# Nanobody mutations against a clostridial MmcQ/YjbR protein

An isoleucine at the very end of the target chain marked the binding site, where side chains from the starting nanobody's CDR1, CDR3 and framework gathered around it. The target was an MmcQ/YjbR family DNA-binding protein from Clostridia. All structures and binding outcomes here were predicted in silico, and none was measured.

Target sequence: MTVDEIKKYCIDKPMTTEEYPFGDIPICYKLNGKIFAQLYPKSDRYMITLKCSPQEGEFYRTAFPSIVVRGYHCPPVQQPYWNTVYLDNFPDNELKVMIDMAYDLVFKSFSKKVQEKLLKTIGNI

Starting nanobody: QLQLVESGGGLVQAGGSMRLSCAASRNIRNYLMGWHRQAPGKQRELVAKIFVEGSLYADSVKGRFTISRDNTKNTVYLQMNSLKVEDTAVYYCAALRNSDKEAYWGQGTQVTVSS

Backbone model:
């Protein structure tokens, strides 16, 4: 996927904001204040860091060795919950699955009451 | 363009059940999906909406109606139980992505609940 395609795929998810809390890079995609994706769009470090479960993270690191690695700049206690994906020649369908799972995990991390409040805030349907 | 087609409406007796379907022309994974209804002479009102596994219901249908989705079939469902005459309306499927300025709407399916 191109940089613009990844950005569009992330921002199309409901209630998603694109933010720059660390300057120009990474580009952060958040749901209700929690980051689910961090995009490094430059060709000299073309990668994305995605929220994951420990089980999902281990699966992808094993399936794509040296391509899916532990989360970039993650402290040790956070590392089971983040994977970094090197994007050169990474399959589009697998990347979409990983982005979908990252978003879903962040949404599910909120209480049912918060989830209901978020659904009310979208409101226009 | 996303196209939405509702089906499953018709005539049903009060206390009965009915299942509505909304078929989408493409993948709906990134969409907030919903059902609205409009009774004669009334404004369109939210019935239910769903995203991921989270759902929200209007108070008037809570406990009687269940929204669900099957992303492999690009379809959203509304299971309606314990139907009442006041549930009589045209039911519309709706879809919205974060980047969309306006929702996509189906043409609607009539549900008529007789006493």

Residues are numbered sequentially along each chain, without an antibody numbering scheme. Each round mutated the parent sequence, meaning the best design up to that point. Mutated residues always belong to the binder, and the partners they touch belong to the target.

## Round 1: Val52Ile + Leu56Glu + Asn98His + Asp100Glu

In CDR2, Val52 lay against target Tyr103, Asp104 and Phe107, and Leu56 against Leu119 and Lys120. In CDR3, Asn98 hydrogen-bonded to the target backbone at Ile11, Asp12, Met15 and Thr16, while the binder's own Asp100 had no steady partner.

The predicted effect was weaker binding. The variant could not be placed reliably on the target. A charge beside Leu119 or disruption of the asparagine's hydrogen bonds may have contributed, but neither was tested alone.

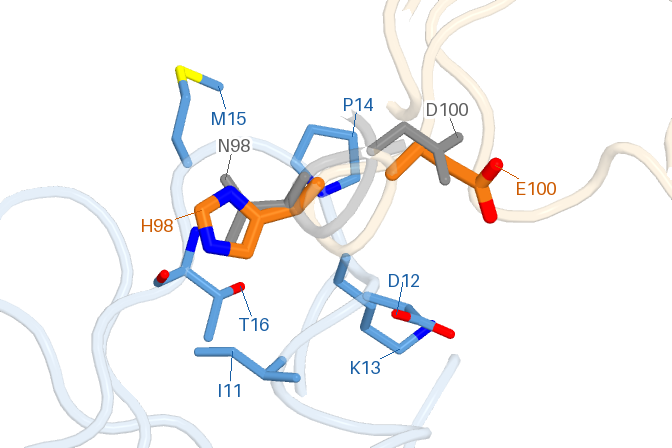
Asn98His and Asp100Glu are overlaid on the parent's pose near target Ile11 to Thr16, with old side chains gray, new ones orange and target residues blue. In every panel, a dashed line is a polar contact in that particular model; the description keeps to bonds found in a majority of the models.

## Round 2: Leu32Val + Leu56Glu + Leu96Lys + Asn98Tyr

Leu32 in CDR1 touched target Ile122 and Ile125, and Leu96 in CDR3 also met Ile125. Leu56 covered Leu119 and Lys120, and Asn98 held the backbone around Asp12.

This variant was predicted to lose much of its affinity. No dependable pose emerged. Changing three leucines together could have eroded the nonpolar contact with the target's tail, although the individual effects could not be separated.

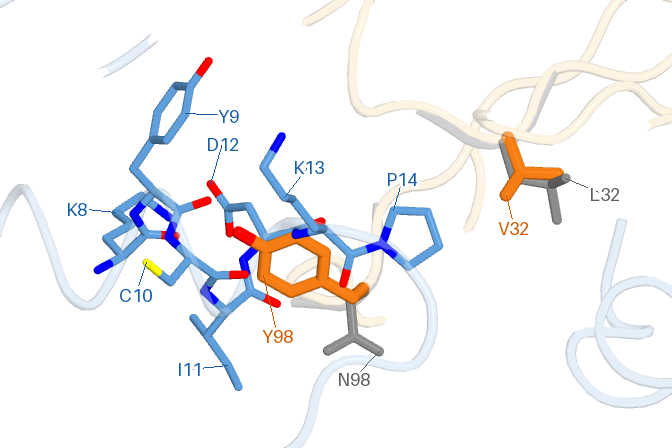
Asn98Tyr and Leu32Val are overlaid on the parent's pose, with target Lys8 to Pro14.

## Round 3: Phe51Arg + Gly54Arg

Both positions lay in CDR2. Phe51 rested on target Pro14 and Tyr103, while Gly54 only grazed Phe107 and Leu119.

With the two arginines introduced, the model showed far looser binding. It found no convincing arrangement of the complex. Long, charged side chains were probably a poor match for this largely nonpolar surface, since burying a charge means stripping away its water.

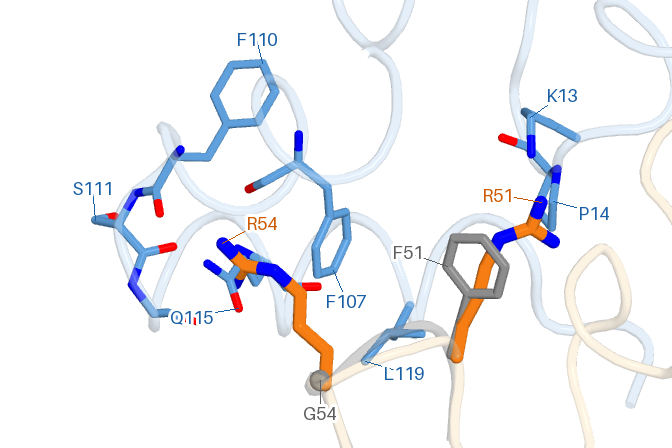
Phe51Arg and Gly54Arg are superimposed on the parent's pose, with target residues including Pro14, Phe107 and Leu119.

## Round 4: Ser99Gly

Ser99 in CDR3 formed a hydrogen bond with target Asp12.

Ser99Gly made the nanobody bind worse in the prediction, and its position on the target became uncertain. Glycine lacks the hydroxyl and makes a backbone more flexible. Either change could have mattered in this parent, whose CDR3 made several polar contacts with Asp12.

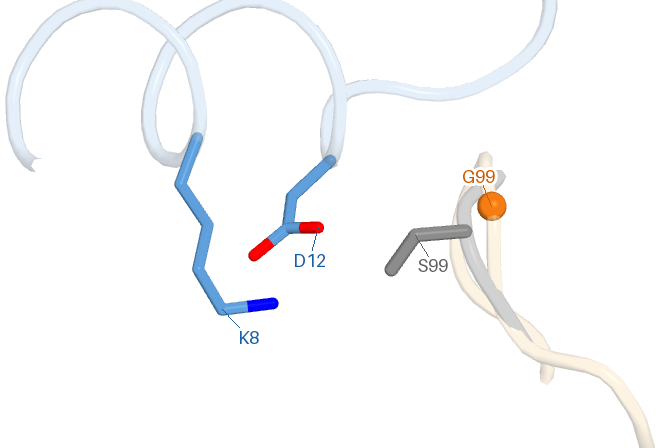
Ser99Gly is overlaid on the parent's pose beside target Lys8 and Asp12.

## Round 5: Arg29His + Asn98Tyr

Arg29 in CDR1 formed a salt bridge with target Asp100. Asn98 lay over target Asp12, Lys13 and Pro14 and bonded to the nearby backbone.

The computed effect was much weaker binding. Without a trustworthy pose, new contacts could not be assigned. Altering two polar anchors at once may have been more than the starting interface could absorb.

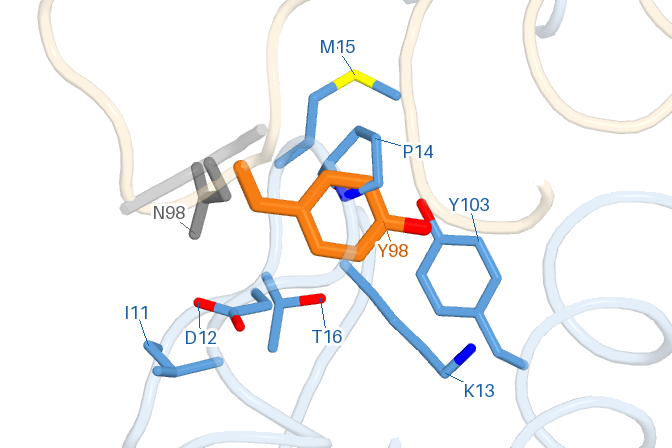
Asn98Tyr is laid onto the parent's pose, with target Ile11 to Thr16 and Tyr103.

## Round 6: Leu32Val + Glu53Thr

Leu32 sat against target Ile122 and Ile125, and Glu53 in CDR2 made a salt bridge with Lys108.

The variant was predicted to gain a great deal of affinity, and it became the parent sequence. Val32 touched target Pro14 and Ile125. Thr53 stayed against Lys108, hydrogen-bonded to Gln115 and used its backbone to bond with Lys112. Binder Phe51 also reached target Met15. The shorter side chains may have let the loops seat more closely, though neither mutation could be credited alone.

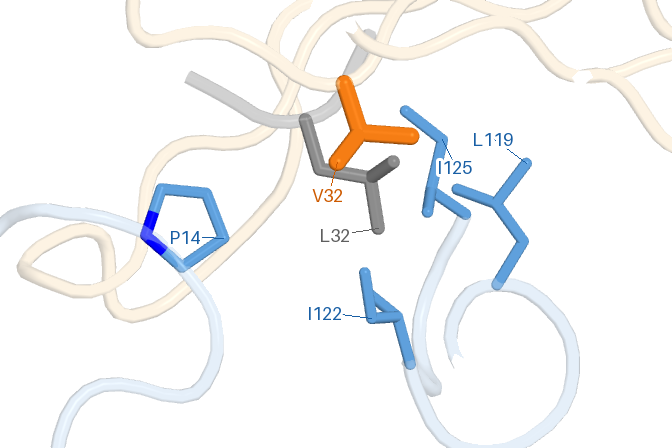
Leu32Val is shown with target Pro14, Leu119, Ile122 and Ile125.

## Round 7: Asn30Glu + Gly54Tyr

Asn30 in CDR1 hydrogen-bonded to target Lys13, and the backbone of Gly54 to Gln115.

Introducing the pair gave much looser modelled binding. Tyr54 bonded to target Asp104 and touched Phe107, Lys108 and Leu119, but binder Arg29 lost a salt bridge to Asp104. Glu30 gave up the Lys13 bond and lay against Tyr9, near the negative Asp12. Repulsion and lost polar contacts plausibly outweighed the added packing.

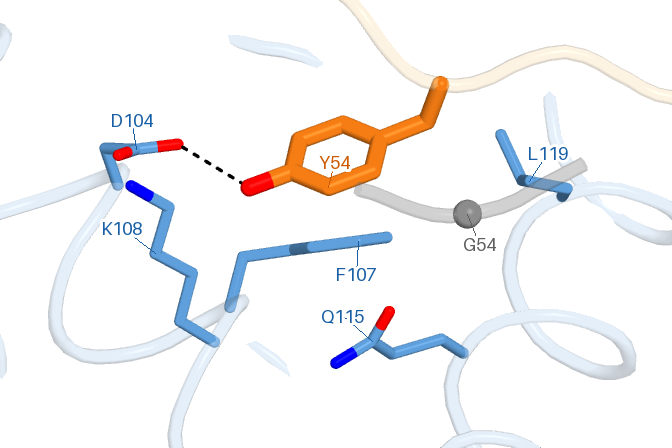
Gly54Tyr is shown with target Asp104, Phe107, Lys108, Gln115 and Leu119.

## Round 8: Val52Ile + Thr53Asp + Leu56Glu + Asn98Phe

Val52 touched target Asp104, Phe107 and Lys108, and Thr53 bonded to Lys112 and Gln115. Leu56 rested on Leu119 and Lys120, while Asn98 held the backbone of Ile11 and Asp12.

Together, these mutations made the nanobody bind far worse in the model. No reliable pose was available to explain why. Leu56Glu was again a suspect, as it put a carboxylate where a leucine had covered nonpolar surface.

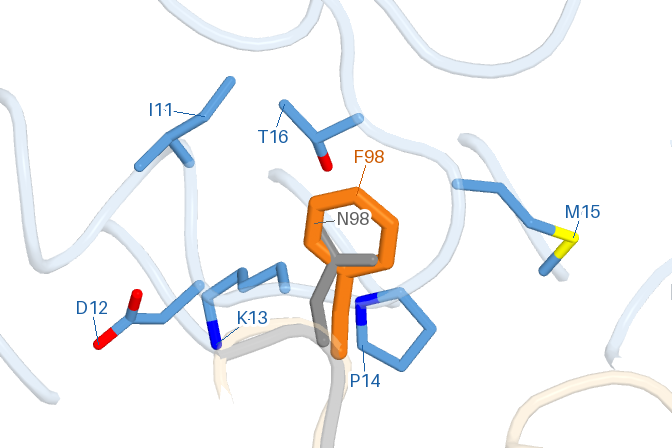
Asn98Phe is superimposed on the parent's pose near target Ile11 to Thr16.

## Round 9: Arg29His

In this parent, Arg29 formed salt bridges with both Asp100 and Asp104 of the target.

The expected effect of Arg29His was weaker binding. His29 still touched Asp100 but made neither bridge. Histidine is shorter than arginine and mostly neutral, and in this setting it apparently found nothing to replace the charge pairing.

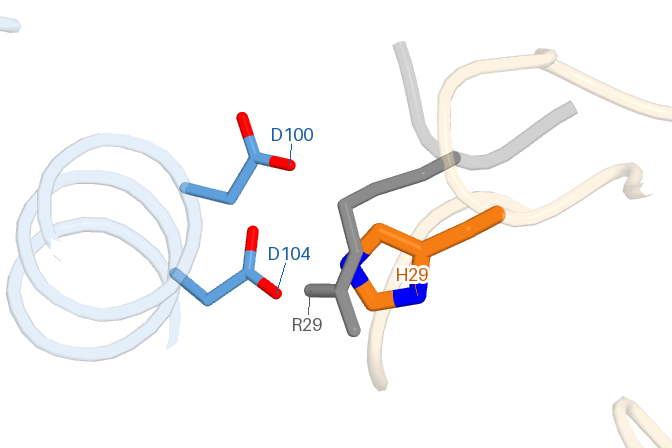
Arg29His is shown beside target Asp100 and Asp104.

## Round 10: Ser55Thr

Ser55 in CDR2 made only glancing contact with target Glu116 and Leu119.

The variant was predicted to keep about the affinity of the parent sequence, and it was not carried forward. Thr55 was just as peripheral, so its extra methyl group probably had little to press against.

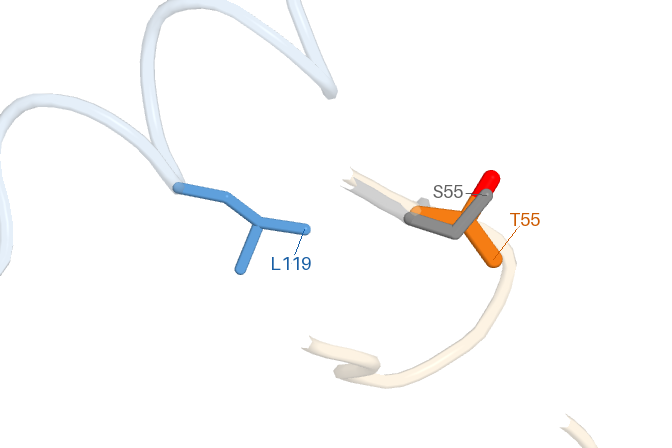
Ser55Thr is shown beside target Leu119.

## Round 11: Ser55Thr + Leu96Lys + Asn98Tyr + Ser99Lys

Ser55 skirted target Glu116 and Leu119, and Leu96 lay on Asn124 and Ile125. Asn98 bonded to the backbone of Ile11 and Asp12, while Ser99 by now only brushed Asp12.

With all four introduced, the model showed tighter binding, and the variant became the parent sequence. Tyr98 lay on target Pro14, Met15 and Ile122, exchanging backbone hydrogen bonds for nonpolar packing. Lys96 kept contact with Ile125, Thr55 remained marginal and Lys99 had no stable partner.

The tyrosine's new seat was a plausible source of the gain, but it was not isolated. Asn98Tyr had also appeared in the losing variants of rounds 2 and 5, so any benefit seemed to depend on the surrounding sequence.

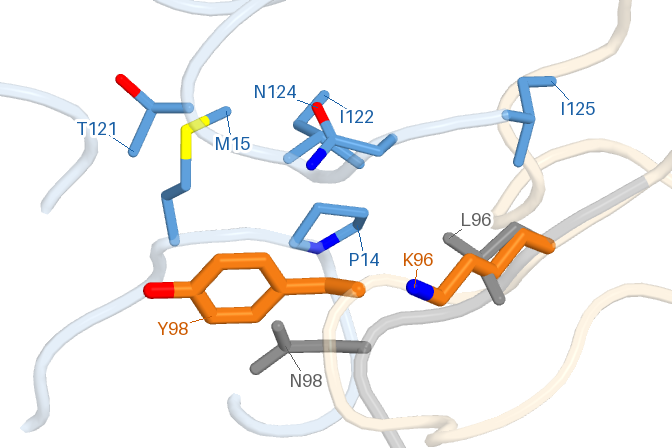
Asn98Tyr and Leu96Lys are shown with target residues including Pro14, Met15, Ile122 and Ile125, with the previous binder laid onto the new pose.

## Round 12: Arg29His

Arg29 still bridged to target Asp100 and Asp104, now in a binder with an altered CDR3.

Arg29His made this nanobody bind better in the prediction, and it was carried forward. His29 hydrogen-bonded to target Lys13 and Asp104 and packed against both, as well as Asp100. These bonds had been absent in round 9. The intervening mutations may have shifted the binder enough for the ring, which can both donate and accept hydrogen bonds, to reach both partners.

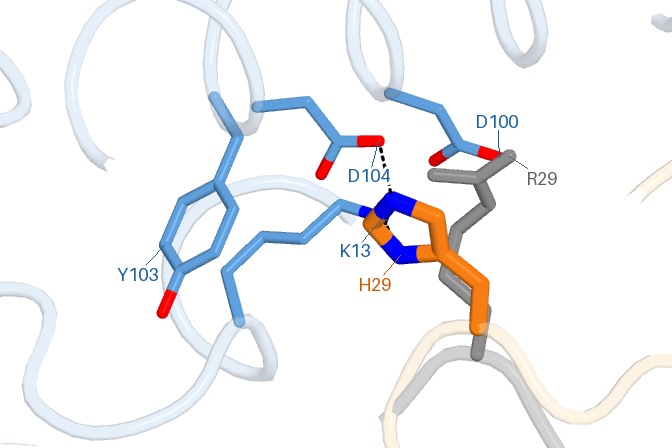
Arg29His is shown with target Lys13, Asp100, Tyr103 and Asp104.

## Round 13: Thr53Ser

Thr53 touched target Lys108 and hydrogen-bonded to Gln115.

Predicted binding became neither appreciably stronger nor weaker, and threonine was retained. Ser53 kept both contacts, although binder Gly54 lost its backbone bond to Gln115. The shared hydroxyl therefore seemed more important than the methyl group.

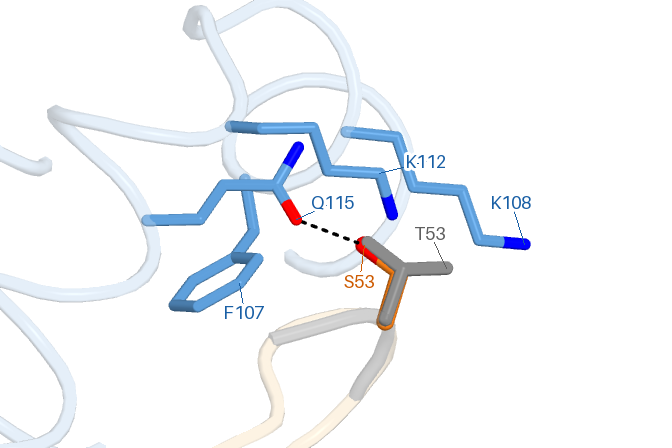
Thr53Ser is shown with target Phe107, Lys108, Lys112 and Gln115.

## Round 14: Val52Arg + Thr55Tyr

Val52 rested on target Asp104 and Phe107, while Thr55 scarcely reached Glu116 and Leu119.

The variant was computed to lose affinity sharply. Arg52 gained a salt bridge with target Asp104 but came close to the positive Lys13, and binder His29 lost its contacts with Lys13 and Asp100. Tyr55 stayed peripheral. The arginine probably disturbed more of this polar network than its new bridge repaid.

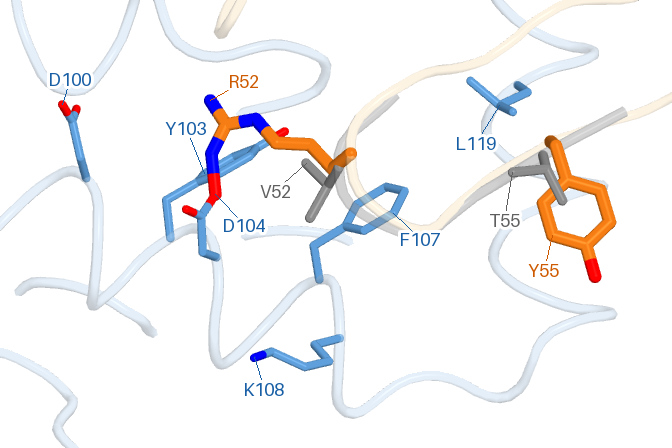
Val52Arg and Thr55Tyr are shown with target residues including Asp100, Asp104, Phe107 and Leu119.

## Round 15: Gly54Ala

Gly54 contacted target Gln115 through a backbone hydrogen bond.

Introducing alanine gave tighter predicted binding, and this variant became the parent sequence. Ala54 nestled against target Phe107, Gln115 and Leu119, and binder Val32 picked up Gly123. The methyl group likely filled a small, mostly nonpolar hollow. Arginine and tyrosine may have been too large for it, although each had been paired with another mutation.

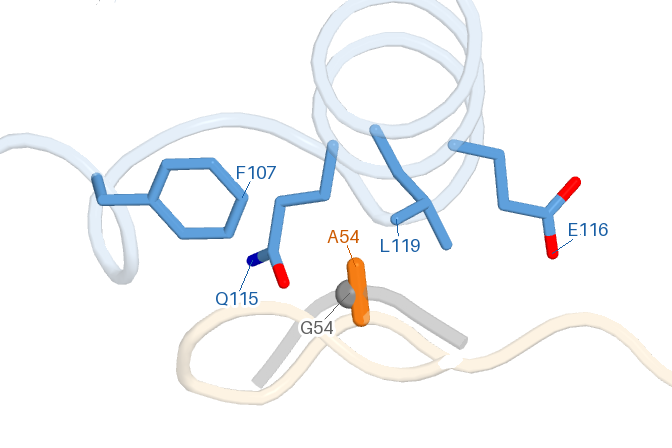
Gly54Ala is shown with target Phe107, Gln115, Glu116 and Leu119.

## Round 16: Val32Tyr + Thr53Val + Thr55Val + Tyr98Trp

Val32 touched target Leu119, Ile122, Gly123 and Ile125. Thr53 bonded to Gln115, Thr55 grazed Glu116 and Leu119, and Tyr98 covered Pro14, Met15 and Ile122.

These mutations made the modelled nanobody bind much worse. Val53 could not keep the Gln115 hydrogen bond, and Tyr32 no longer touched Gly123. Trp98 retained the tyrosine's partners, and Val55 remained at the edge. The missing hydroxyl and extra bulk were possible causes, but the modest contact changes did not fully explain so large a drop.

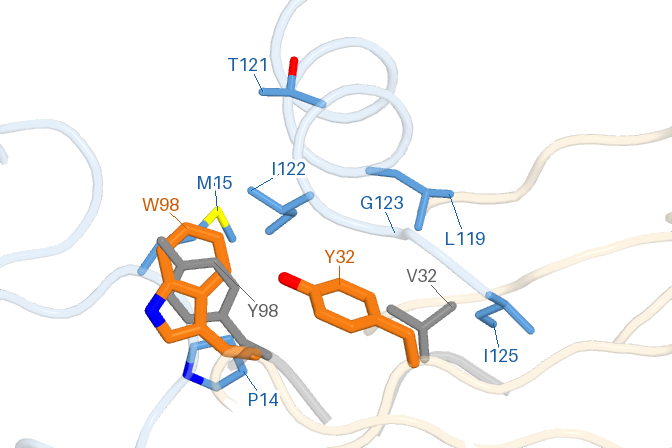
Val32Tyr and Tyr98Trp are shown with target residues including Pro14, Met15, Ile122, Gly123 and Ile125.

## Round 17: His29Tyr + Gly34Ile + Val52Ala + Tyr98Phe

His29 bonded to target Lys13 and Asp104, and Gly34 in CDR1 lightly touched Ile125. Val52 lay on Asp104 and Phe107, and Tyr98 on Pro14, Met15 and Ile122.

The predicted effect was far weaker binding. Tyr29 bonded to target Asp104 and the backbone of Asp100 but lost Lys13, and Ala52 kept only Phe107. Ile34 reached Gly123 and Ile125, while binder Val32 lost Leu119 and Ile125. Phe98 packed as tyrosine had. Crowding at the target's tail and thinner contact at position 52 may both have contributed, along with the lost Lys13 bond.

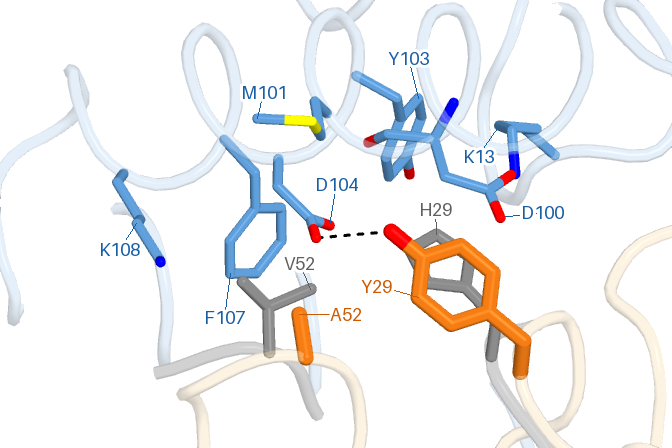
His29Tyr and Val52Ala are shown with target residues including Lys13, Asp100, Asp104 and Phe107.

## The resulting design

The best design overall came from round 15 and carried Arg29His + Leu32Val + Glu53Thr + Gly54Ala + Ser55Thr + Leu96Lys + Asn98Tyr + Ser99Lys. It was predicted to bind far better than the starting nanobody, and its interface was modelled with confidence.

Final sequence: QLQLVESGGGLVQAGGSMRLSCAASRNIHNYVMGWHRQAPGKQRELVAKIFVTATLYADSVKGRFTISRDNTKNTVYLQMNSLKVEDTAVYYCAAKRYKDKEAYWGQGTQVTVSS

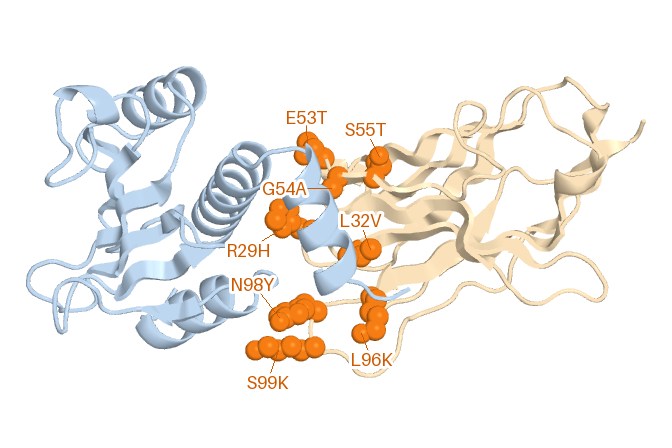
The whole final complex is shown with the target pale blue, the binder pale orange and the side chains that differ from the start as orange spheres.

## What the target wanted from a binder

The predictions favored nonpolar coverage of target Pro14, Met15, Phe107, Leu119, Ile122 and Ile125. The binder supplied it with aromatic rings at Phe51 and Tyr98, compact side chains at Val32, Val52 and Ala54, and a leucine at position 56. Of these, only the benefit of Ala54 was shown by a single mutation. Binder His36 and Lys96 helped enclose the terminal isoleucine, while positions 55 and 99 ended with little direct contact.

Around this core, the predictions favored well-placed hydrogen bonds. Binder position 53 suited a small hydroxyl residue, threonine or serine, facing target Gln115. Position 29 suited arginine with the original CDR3, but histidine once it could link target Lys13 and Asp104, so a rejected mutation was worth retesting after the parent changed.

The predictions disfavored variants with arginine at binder positions 51, 52 or 54, glutamate at 30 or 56, or added bulk at 32 or 34, as well as tyrosine at 54. All of these came in combination with other mutations, so they were grounds for caution rather than isolated causes.